# Fitting a nanobody to a DksA-type protein

A phenylalanine sits at the end of a helix near the C-terminus of our target, a DksA C4-type domain-containing protein from a Patescibacteria bacterium. All three binding loops (CDRs) of the starting 125-residue nanobody touch it. Every structure here is modelled, so read each effect on binding as a prediction, not a measurement.

Target: MPEIIVDLPPSFKAPEVDAVLDKIFGRSRTKSIKDATCIKCEDTDLSFKDELSVIEYSISGLCQTCQDDLFGDE

Starting nanobody: DVQLVESGGGLVNPGGSLRLSCAASGRTVSKYAMGWFRQAPGKEREFVVAILGDGITIDAVSLEGRFTISRDNAKNTVYLQINSLRPEDTAVYYCASLRGLLAIFLKPPDAVDYWGQGTLVTVSS

The two are predicted to dock like this:
Amino acid sequence: MPEIIVDLPPSFKAPEVDAVLDKIFGRSRTKSIKDATCIKCEDTDLSFKDELSVIEYSISGLCQTCQDDLFGDE
Amino acid sequence: DVQLVESGGGLVNPGGSLRLSCAASGRTVSKYAMGWFRQAPGKEREFVVAILGDGITIDAVSLEGRFTISRDNAKNTVYLQINSLRPEDTAVYYCASLRGLLAIFLKPPDAVDYWGQGTLVTVSS
Repeated sequence: MPEIIVDLPPSFKAPEVDAVLDKIFGRSRTKSIKDATCIKCEDTDLSFKDELSVIEYSISGLCQTCQDDLFGDE
Repeated sequence: DVQLVESGGGLVNPGGSLRLSCAASGRTVSKYAMGWFRQAPGKEREFVVAILGDGITIDAVSLEGRFTISRDNAKNTVYLQINSLRPEDTAVYYCASLRGLLAIFLKPPDAVDYWGQGTLVTVSS
């Protein structure tokens, strides 16, 4: 399983996505991604197990651990 | 083998309420993100509401809070409560297991792991 360390800019600018995520997590999606941090837990060790997980981070700003916790790890 | 089976659809009057059920097998609903989508005739499938593994819920702002998701972990079942039904709510409602929030925000649903077969809700006009 490849782990990918990623320093990504925000993948798109949809204002509706930013507003939803700010409401849920209390943090800016775009700033979290720019700073290479997790929007939920603020972890800076961003390693991902596959390409879909990298794409998800570019949308939500969630690190791999938080993706596993919120969406299931099976 | 994961299966999602929706039930509870039917014909309802405007202003009424309806509860849809999604019985899951092969996947524990308390550990995975689950959601509801709908597809009205001639329209693309659209997001309605989701519940994440930690209990956070996300709903489509355009639906004005009329749609509430919940789950019963003992029955491994997810529910959609629909209140103040309107004719425009007529659609096939689908239960889904979500891989990520990209399923909510991007139209191609690569982040939907599994879909149910759908249950039809018809609101009389």

Numbering runs sequentially along each chain, without an antibody scheme, making that phenylalanine the target's Phe71. Each variant is built on the best design so far, the incumbent, and compared with it.

## CDR1, CDR2 and the target's helix end

In the binder's CDR2, Gly53 forms a backbone hydrogen bond with target Leu70, and Ile56 rests against target Ile24. How does Gly53→Tyr with Ile56→Met fare? It is predicted to fare worse. Met56 still meets Ile24, but Tyr53 touches Leu70 without the hydrogen bond, and binder Leu52 and Asp54 lose that leucine too. The ring may crowd the loop, though the methionine could share the blame.

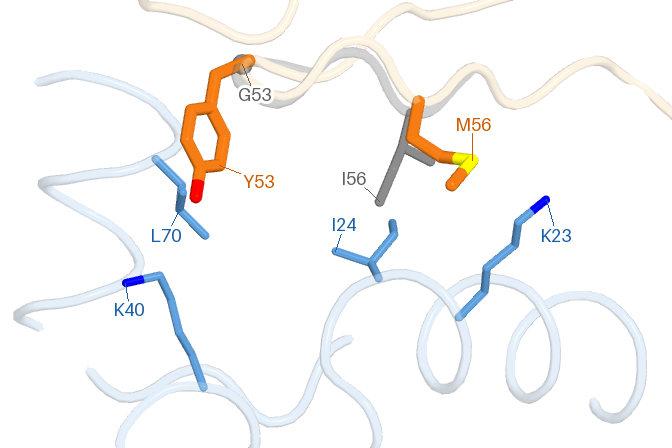
Gly53→Tyr and Ile56→Met near target Ile24 and Leu70, with the old binder laid onto the new pose, old side chains gray, new ones orange and target residues blue. Only one of the repeated predictions is pictured each time, with dashes for its possible hydrogen bonds; the discussion ignores those that don't recur across predictions.

Binder Leu52 contacts target Leu70 and Phe71, Gly53 bonds to the former, and Leu98 grazes the latter. Would Leu52→Trp, Gly53→Tyr and Leu98→Tyr bind better or worse? Far worse; predicted binding drops sharply. No reliable pose emerges, so crowding by three larger rings is only a guess.

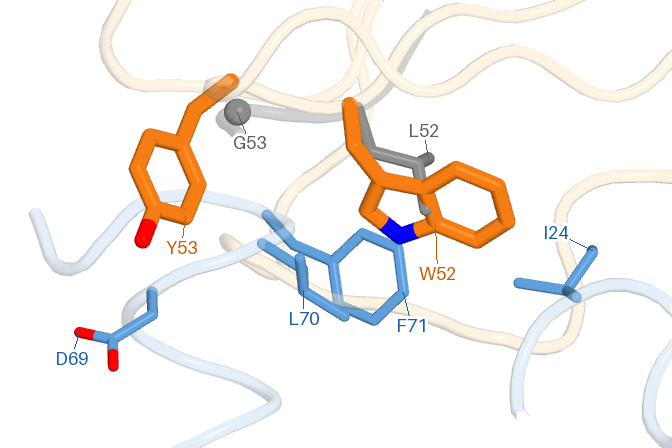
Leu52→Trp and Gly53→Tyr laid onto the earlier pose, beside target Ile24, Leu70 and Phe71.

In the binder's CDR1, Tyr32 lies against target Gly72 and Glu74, and Ala33 against target Phe71. Which way does affinity move with Tyr32→Thr and Ala33→Pro? Downward, by prediction. The binder's placement becomes uncertain. Threonine offers less surface, while proline restricts the backbone and removes its amide hydrogen, so either might be responsible.

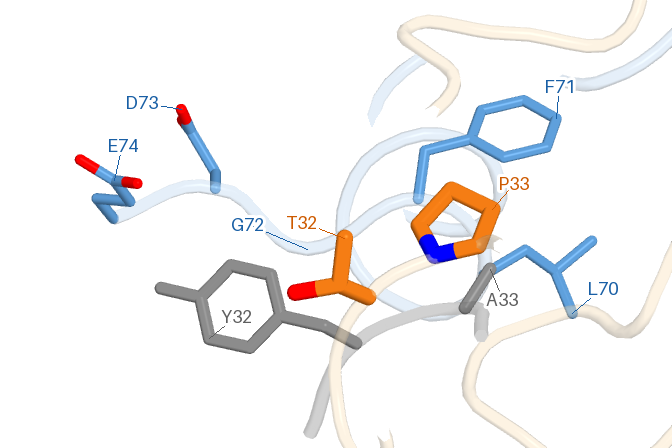
Tyr32→Thr and Ala33→Pro beside target Phe71, Gly72 and Glu74.

The next variant combines Gly53→Ala, at the bond to target Leu70, with Leu106→Gly and Lys107→Arg. Binder Leu106 touches target Phe12, while Lys107 has no regular partner. Stronger or weaker? Stronger in the model, and all three substitutions enter the incumbent. Ala53 keeps the hydrogen bond and adds packing against Leu70, whereas Gly106 and Arg107 make no lasting contact. A methyl may fit where tyrosine does not, but its effect is not isolated.

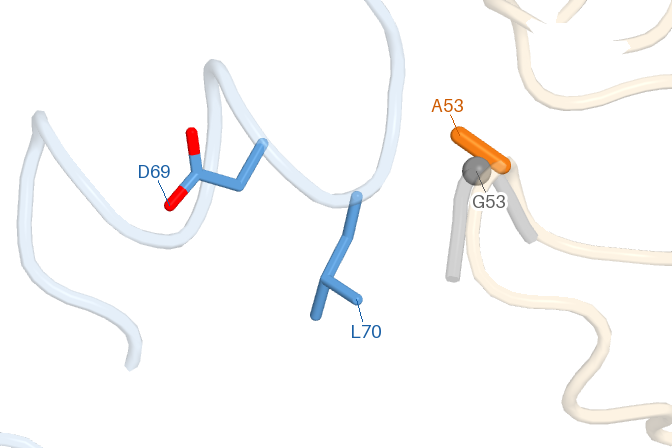
Gly53→Ala beside target Asp69 and Leu70.

## The target's hydrophobic helical face

Binder Ile58 leans on target Ile24. Binder Leu101 touches target Ser60 and Phe71, and its backbone bonds to target Glu56. What should we expect from Ile58→Leu with Leu101→Arg? Probably much diminished binding. The model settles on no convincing arrangement. Burying arginine's charge could be costly, although the reshaped side chain at 58 may also matter.

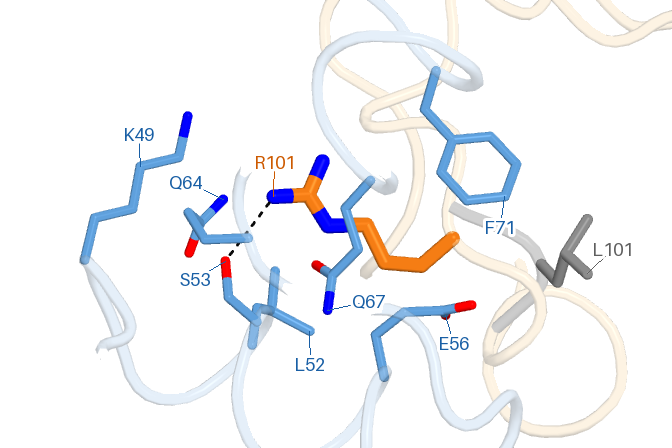
Leu101→Arg among target Glu56, Gln64, Gln67 and Phe71.

Binder Lys31 skims target Phe71 and Gly72, Leu52 meets target Leu70 and Phe71, and Phe105 covers target Val17, Val20 and Ile59. Are Lys31→Leu, Leu52→Ser and Phe105→Trp likely to gain or lose affinity? Likely neither; predicted affinity holds, and the incumbent stays. Leu31 remains peripheral, Ser52 gives up Phe71, and Trp105 adds target Leu21. A loss and a gain may cancel.

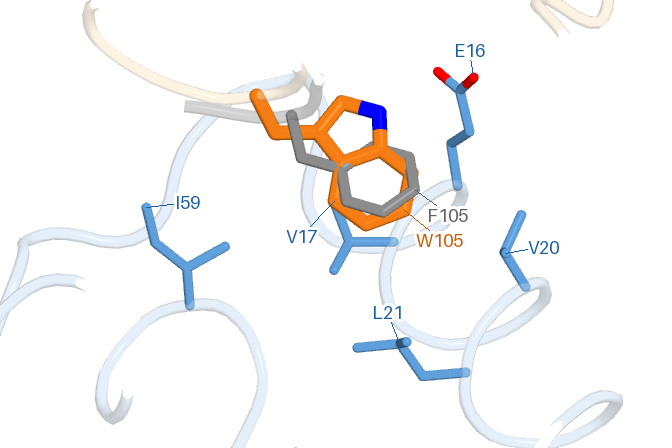
Phe105→Trp against target Val17, Val20, Leu21 and Ile59.

How does Leu52→Trp fare alone, replacing the binder leucine that touches target Leu70 and Phe71? About equally in the prediction, so it is not kept. The indole retains both partners and also reaches target Ile24 and Phe25, yet the extra contacts bring no clear benefit. Tryptophan by itself therefore does not explain the earlier steep decline, which points toward the accompanying tyrosines or the combination.

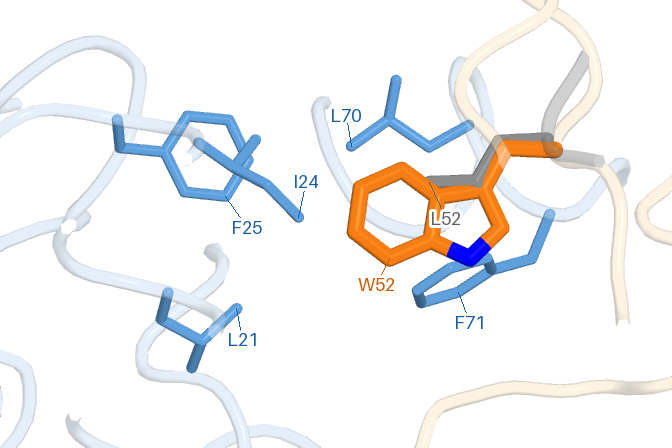
Leu52→Trp beside target Ile24, Phe25, Leu70 and Phe71.

Binder Ile56 contacts target Ile24, while Leu102 lies across target Ile55 and Ile59 and bonds through its backbone to target Glu56. Would Ile56→Asn with Leu102→Asp bind better or worse? Neither; modelled binding is about the same, and the incumbent stands. Asn56 keeps Ile24, and Asp102 loses Ile55 but retains Ile59 and the bond. Neither position seems to require a hydrophobic side chain.

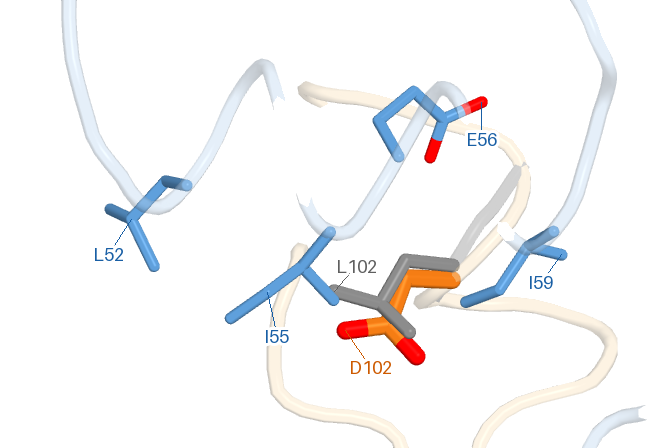
Leu102→Asp beside target Ile55, Glu56 and Ile59.

Binder Asp54 rests on target Leu70. Where does affinity go with Asp54→Ser? Nowhere; the prediction stays put, as does the incumbent. The shorter serine only brushes Leu70, suggesting that this contact contributes little.

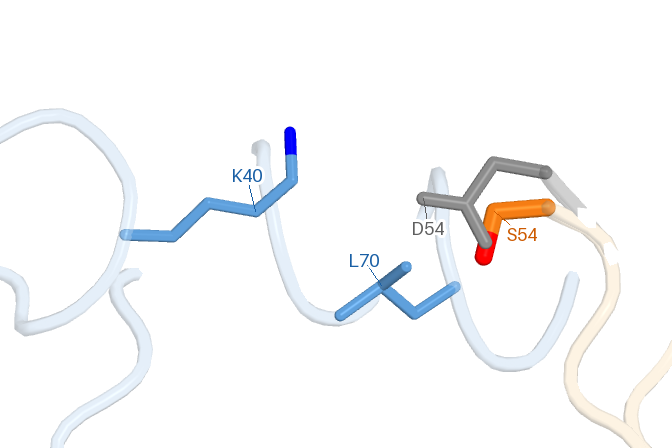
Asp54→Ser near target Lys40 and Leu70.

Now take Asp54→Phe, Ile56→Val and Phe105→His. The first two original residues touch target Leu70 and Ile24 respectively, and the third covers target Val17, Val20 and Ile59. Is binding stronger or weaker? Weaker, as computed, and the pose shifts. Phe54 and Val56 both touch Ile24, but binder Ile58 leaves it. His105 abandons both target valines and hydrogen-bonds to target Ser11 and the Lys13 backbone. A more polar ring may suit that greasy patch poorly, though the three substitutions cannot be separated.

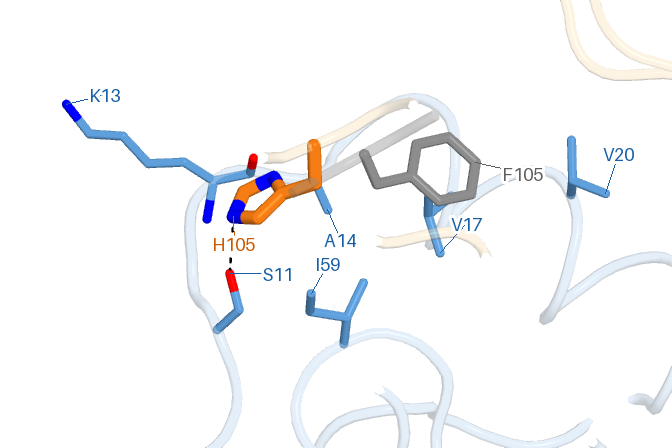
Phe105→His among target Ser11, Lys13, Val17, Val20 and Ile59.

## The loops around the target's Phe71 and Ile24

Binder Leu52 touches target Leu70 and Phe71, and binder Arg99 lies against the target's own Leu52. What is the expected result of Leu52→Phe with Arg99→Tyr? Probably diminished binding. Phe52 keeps both partners, and Tyr99 adds target Glu56, Phe71 and a hydrogen bond to Gln67. However, binder Leu101 loses Phe71, so the tyrosine may be displacing a more useful contact.

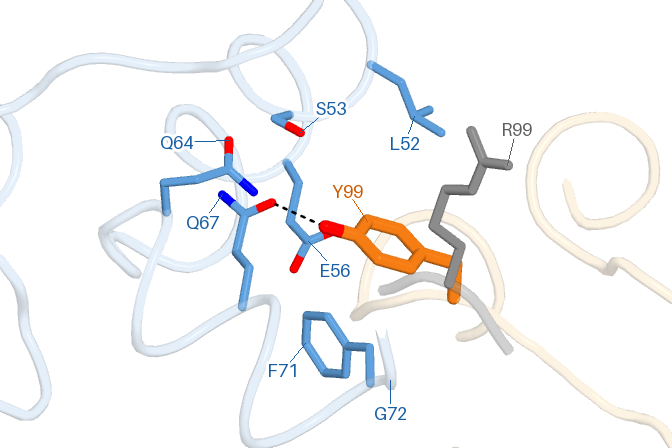
Arg99→Tyr among target Leu52, Glu56, Gln67 and Phe71.

In the binder's CDR3, Arg99 touches target Leu52, Gly100 grazes target Glu56 and Phe71, and Phe105 occupies its hydrophobic patch. Should Arg99→Ile, Gly100→Phe and Phe105→Asn gain or lose affinity? They are predicted to lose a great deal. With no dependable pose, contacts cannot say why. Added bulk at 100 and the missing ring at 105 are both plausible causes.

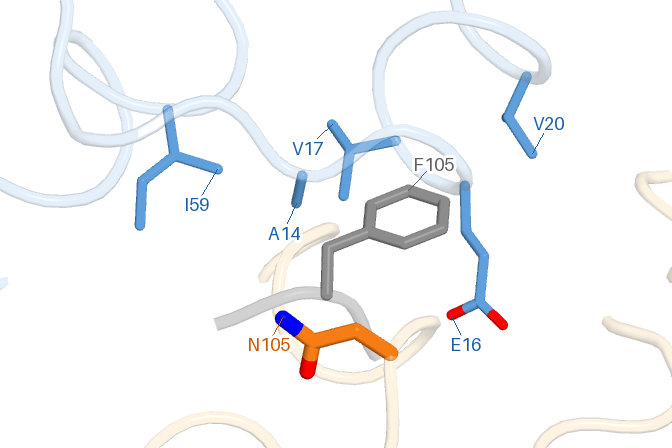
Phe105→Asn near target Val17, Val20 and Ile59.

Binder Ile58 sits against target Ile24. How does Ile58→Lys fare? Far worse, according to the model. Lys58 contacts target Val20 instead. This substitution comes alone, so the loss belongs to it, probably because a charged amine finds little compensation on a hydrocarbon surface.

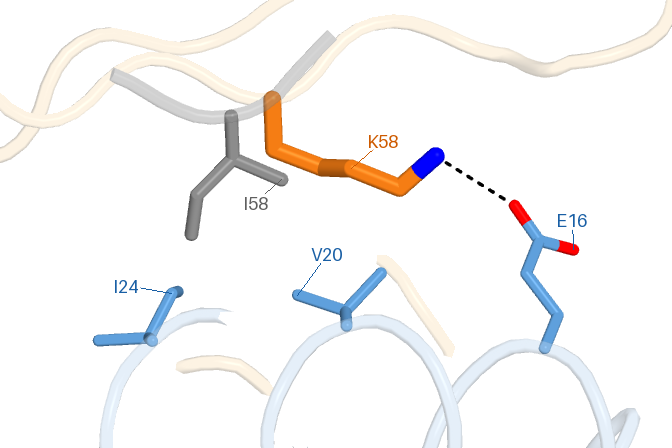
Ile58→Lys near target Glu16, Val20 and Ile24.

In the incumbent, Tyr32 touches target Gly72 and hydrogen-bonds to target Glu74. Binder Leu52 and Asp54 both meet target Leu70, with Leu52 also reaching Phe71. Would Tyr32→Glu, Leu52→Ile and Asp54→Arg bind better or worse? Worse; predicted binding drops. Glu32 merely brushes Phe71, Ile52 keeps only Phe71, and Arg54 finds no stable partner. Thinner packing may contribute, as may placing glutamate near the target's acidic tail.

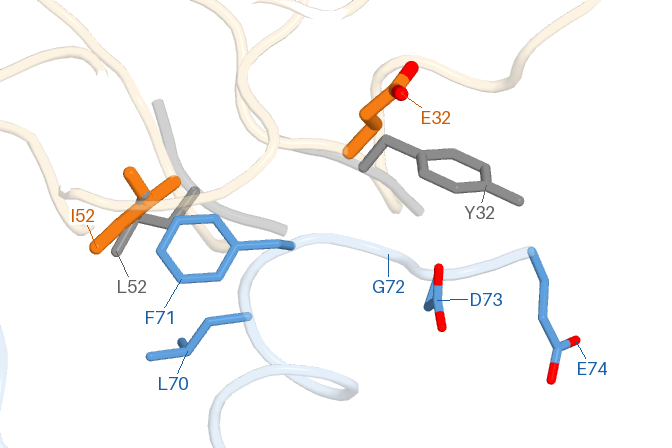
Tyr32→Glu and Leu52→Ile beside the target's stretch from Leu70 to Glu74.

## CDR3 along the target's Glu56 and Ile59

Binder Leu102 touches target Ile55 and Ile59 and makes a backbone bond to target Glu56. Which way does Leu102→Asn move affinity? In the model it stays put, so leucine remains. Like aspartate, asparagine gives up Ile55 while preserving Ile59 and the bond, which suggests that the Ile55 contact is dispensable.

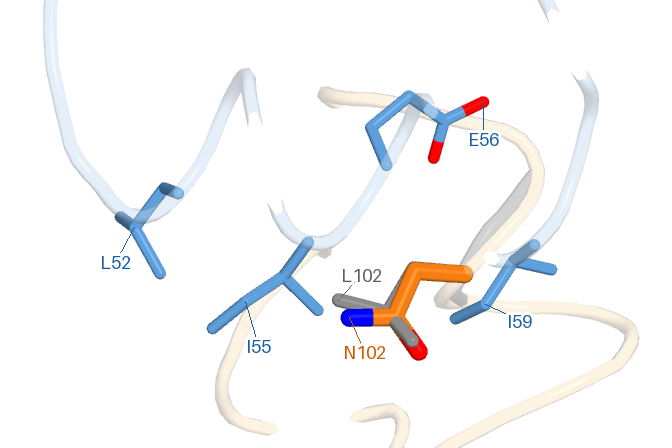
Leu102→Asn beside target Ile55, Glu56 and Ile59.

Binder Phe105 spans target Val17, Val20 and Ile59. Does Phe105→Tyr make binding stronger or weaker? Stronger, by prediction, and this variant becomes the incumbent. Tyr105 keeps Val17 and Ile59, trading Val20 for target Phe12 and Glu16, while binder Leu101 gains target Leu21. The ring probably preserves hydrophobic packing while its hydroxyl suits the patch's polar edge, although no new hydrogen bond appears.

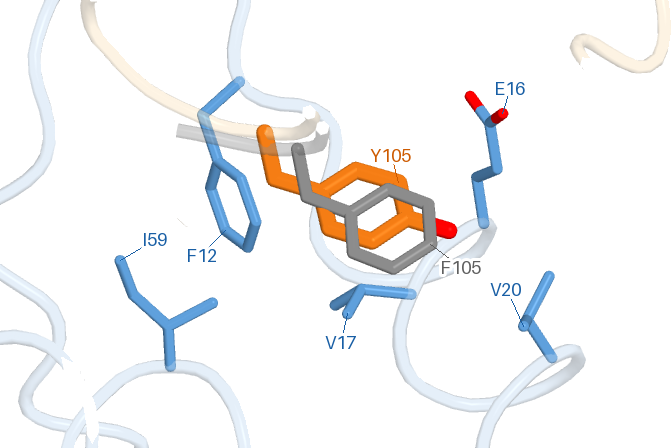
Phe105→Tyr among target Phe12, Glu16, Val17, Val20 and Ile59.

Binder Ala33 now both touches target Phe71 and shares a backbone hydrogen bond with it, while Leu102 still engages target Ile55, Glu56 and Ile59. What is expected of Ala33→Leu with Leu102→Thr? Probably improved binding, and both substitutions are carried forward. Leu33 keeps alanine's interactions. Thr102 loses Ile55 but adds a side-chain hydrogen bond to Glu56, and binder Arg107 drops a contact with target Pro9. The added bond or leucine's larger surface could explain the gain, but neither is tested alone.

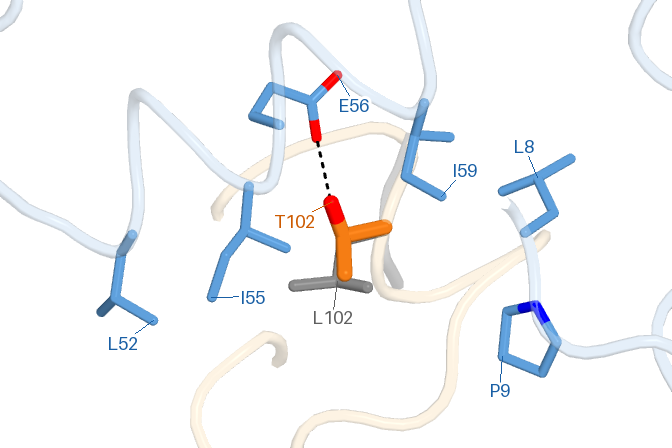
Leu102→Thr beside target Ile55, Glu56 and Ile59.

## The whole interface

That variant is the best overall, carrying Ala33→Leu, Gly53→Ala, Leu102→Thr, Phe105→Tyr, Leu106→Gly and Lys107→Arg. It is predicted to bind far better than the starting nanobody, with moderate confidence in the modelled interface.

Final nanobody: DVQLVESGGGLVNPGGSLRLSCAASGRTVSKYLMGWFRQAPGKEREFVVAILADGITIDAVSLEGRFTISRDNAKNTVYLQINSLRPEDTAVYYCASLRGLTAIYGRPPDAVDYWGQGTLVTVSS

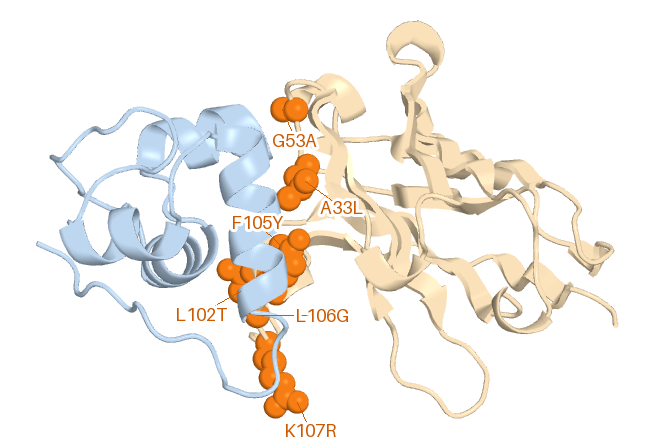
The whole final complex, with the target pale blue, the binder pale orange and side chains that differ from the start as orange spheres.

The predictions favor a binder that combines hydrophobic packing with backbone hydrogen bonds. Three such bonds hold the loops, running from binder 33 to target Phe71, from binder 53 to target Leu70, and, as a paired anchor, from binder 101 and 102 to target Glu56. The favored side chains there are leucine at 33, a small alanine at 53 and a hydrogen-bonding threonine at 102, though each arrives alongside other substitutions.

On the hydrophobic face, the models favor keeping binder Ile58 against target Val20 and Ile24, and binder Leu101 against target Leu21 and Phe71. Binder position 105 prefers a large aromatic ring over target Val17 and Ile59, and tyrosine there gives the only predicted gain traceable to a single substitution. Binder Tyr32 and Arg99 also look worth keeping, while 52, 54 and 56 accept some variation without clear benefit.

The clearest thing to avoid is lysine at binder position 58. With less certainty, because they come in combinations, the predictions also disfavor tyrosine at 53, proline at 33, bulk at 100, arginine at 101 and smaller polar residues at 105.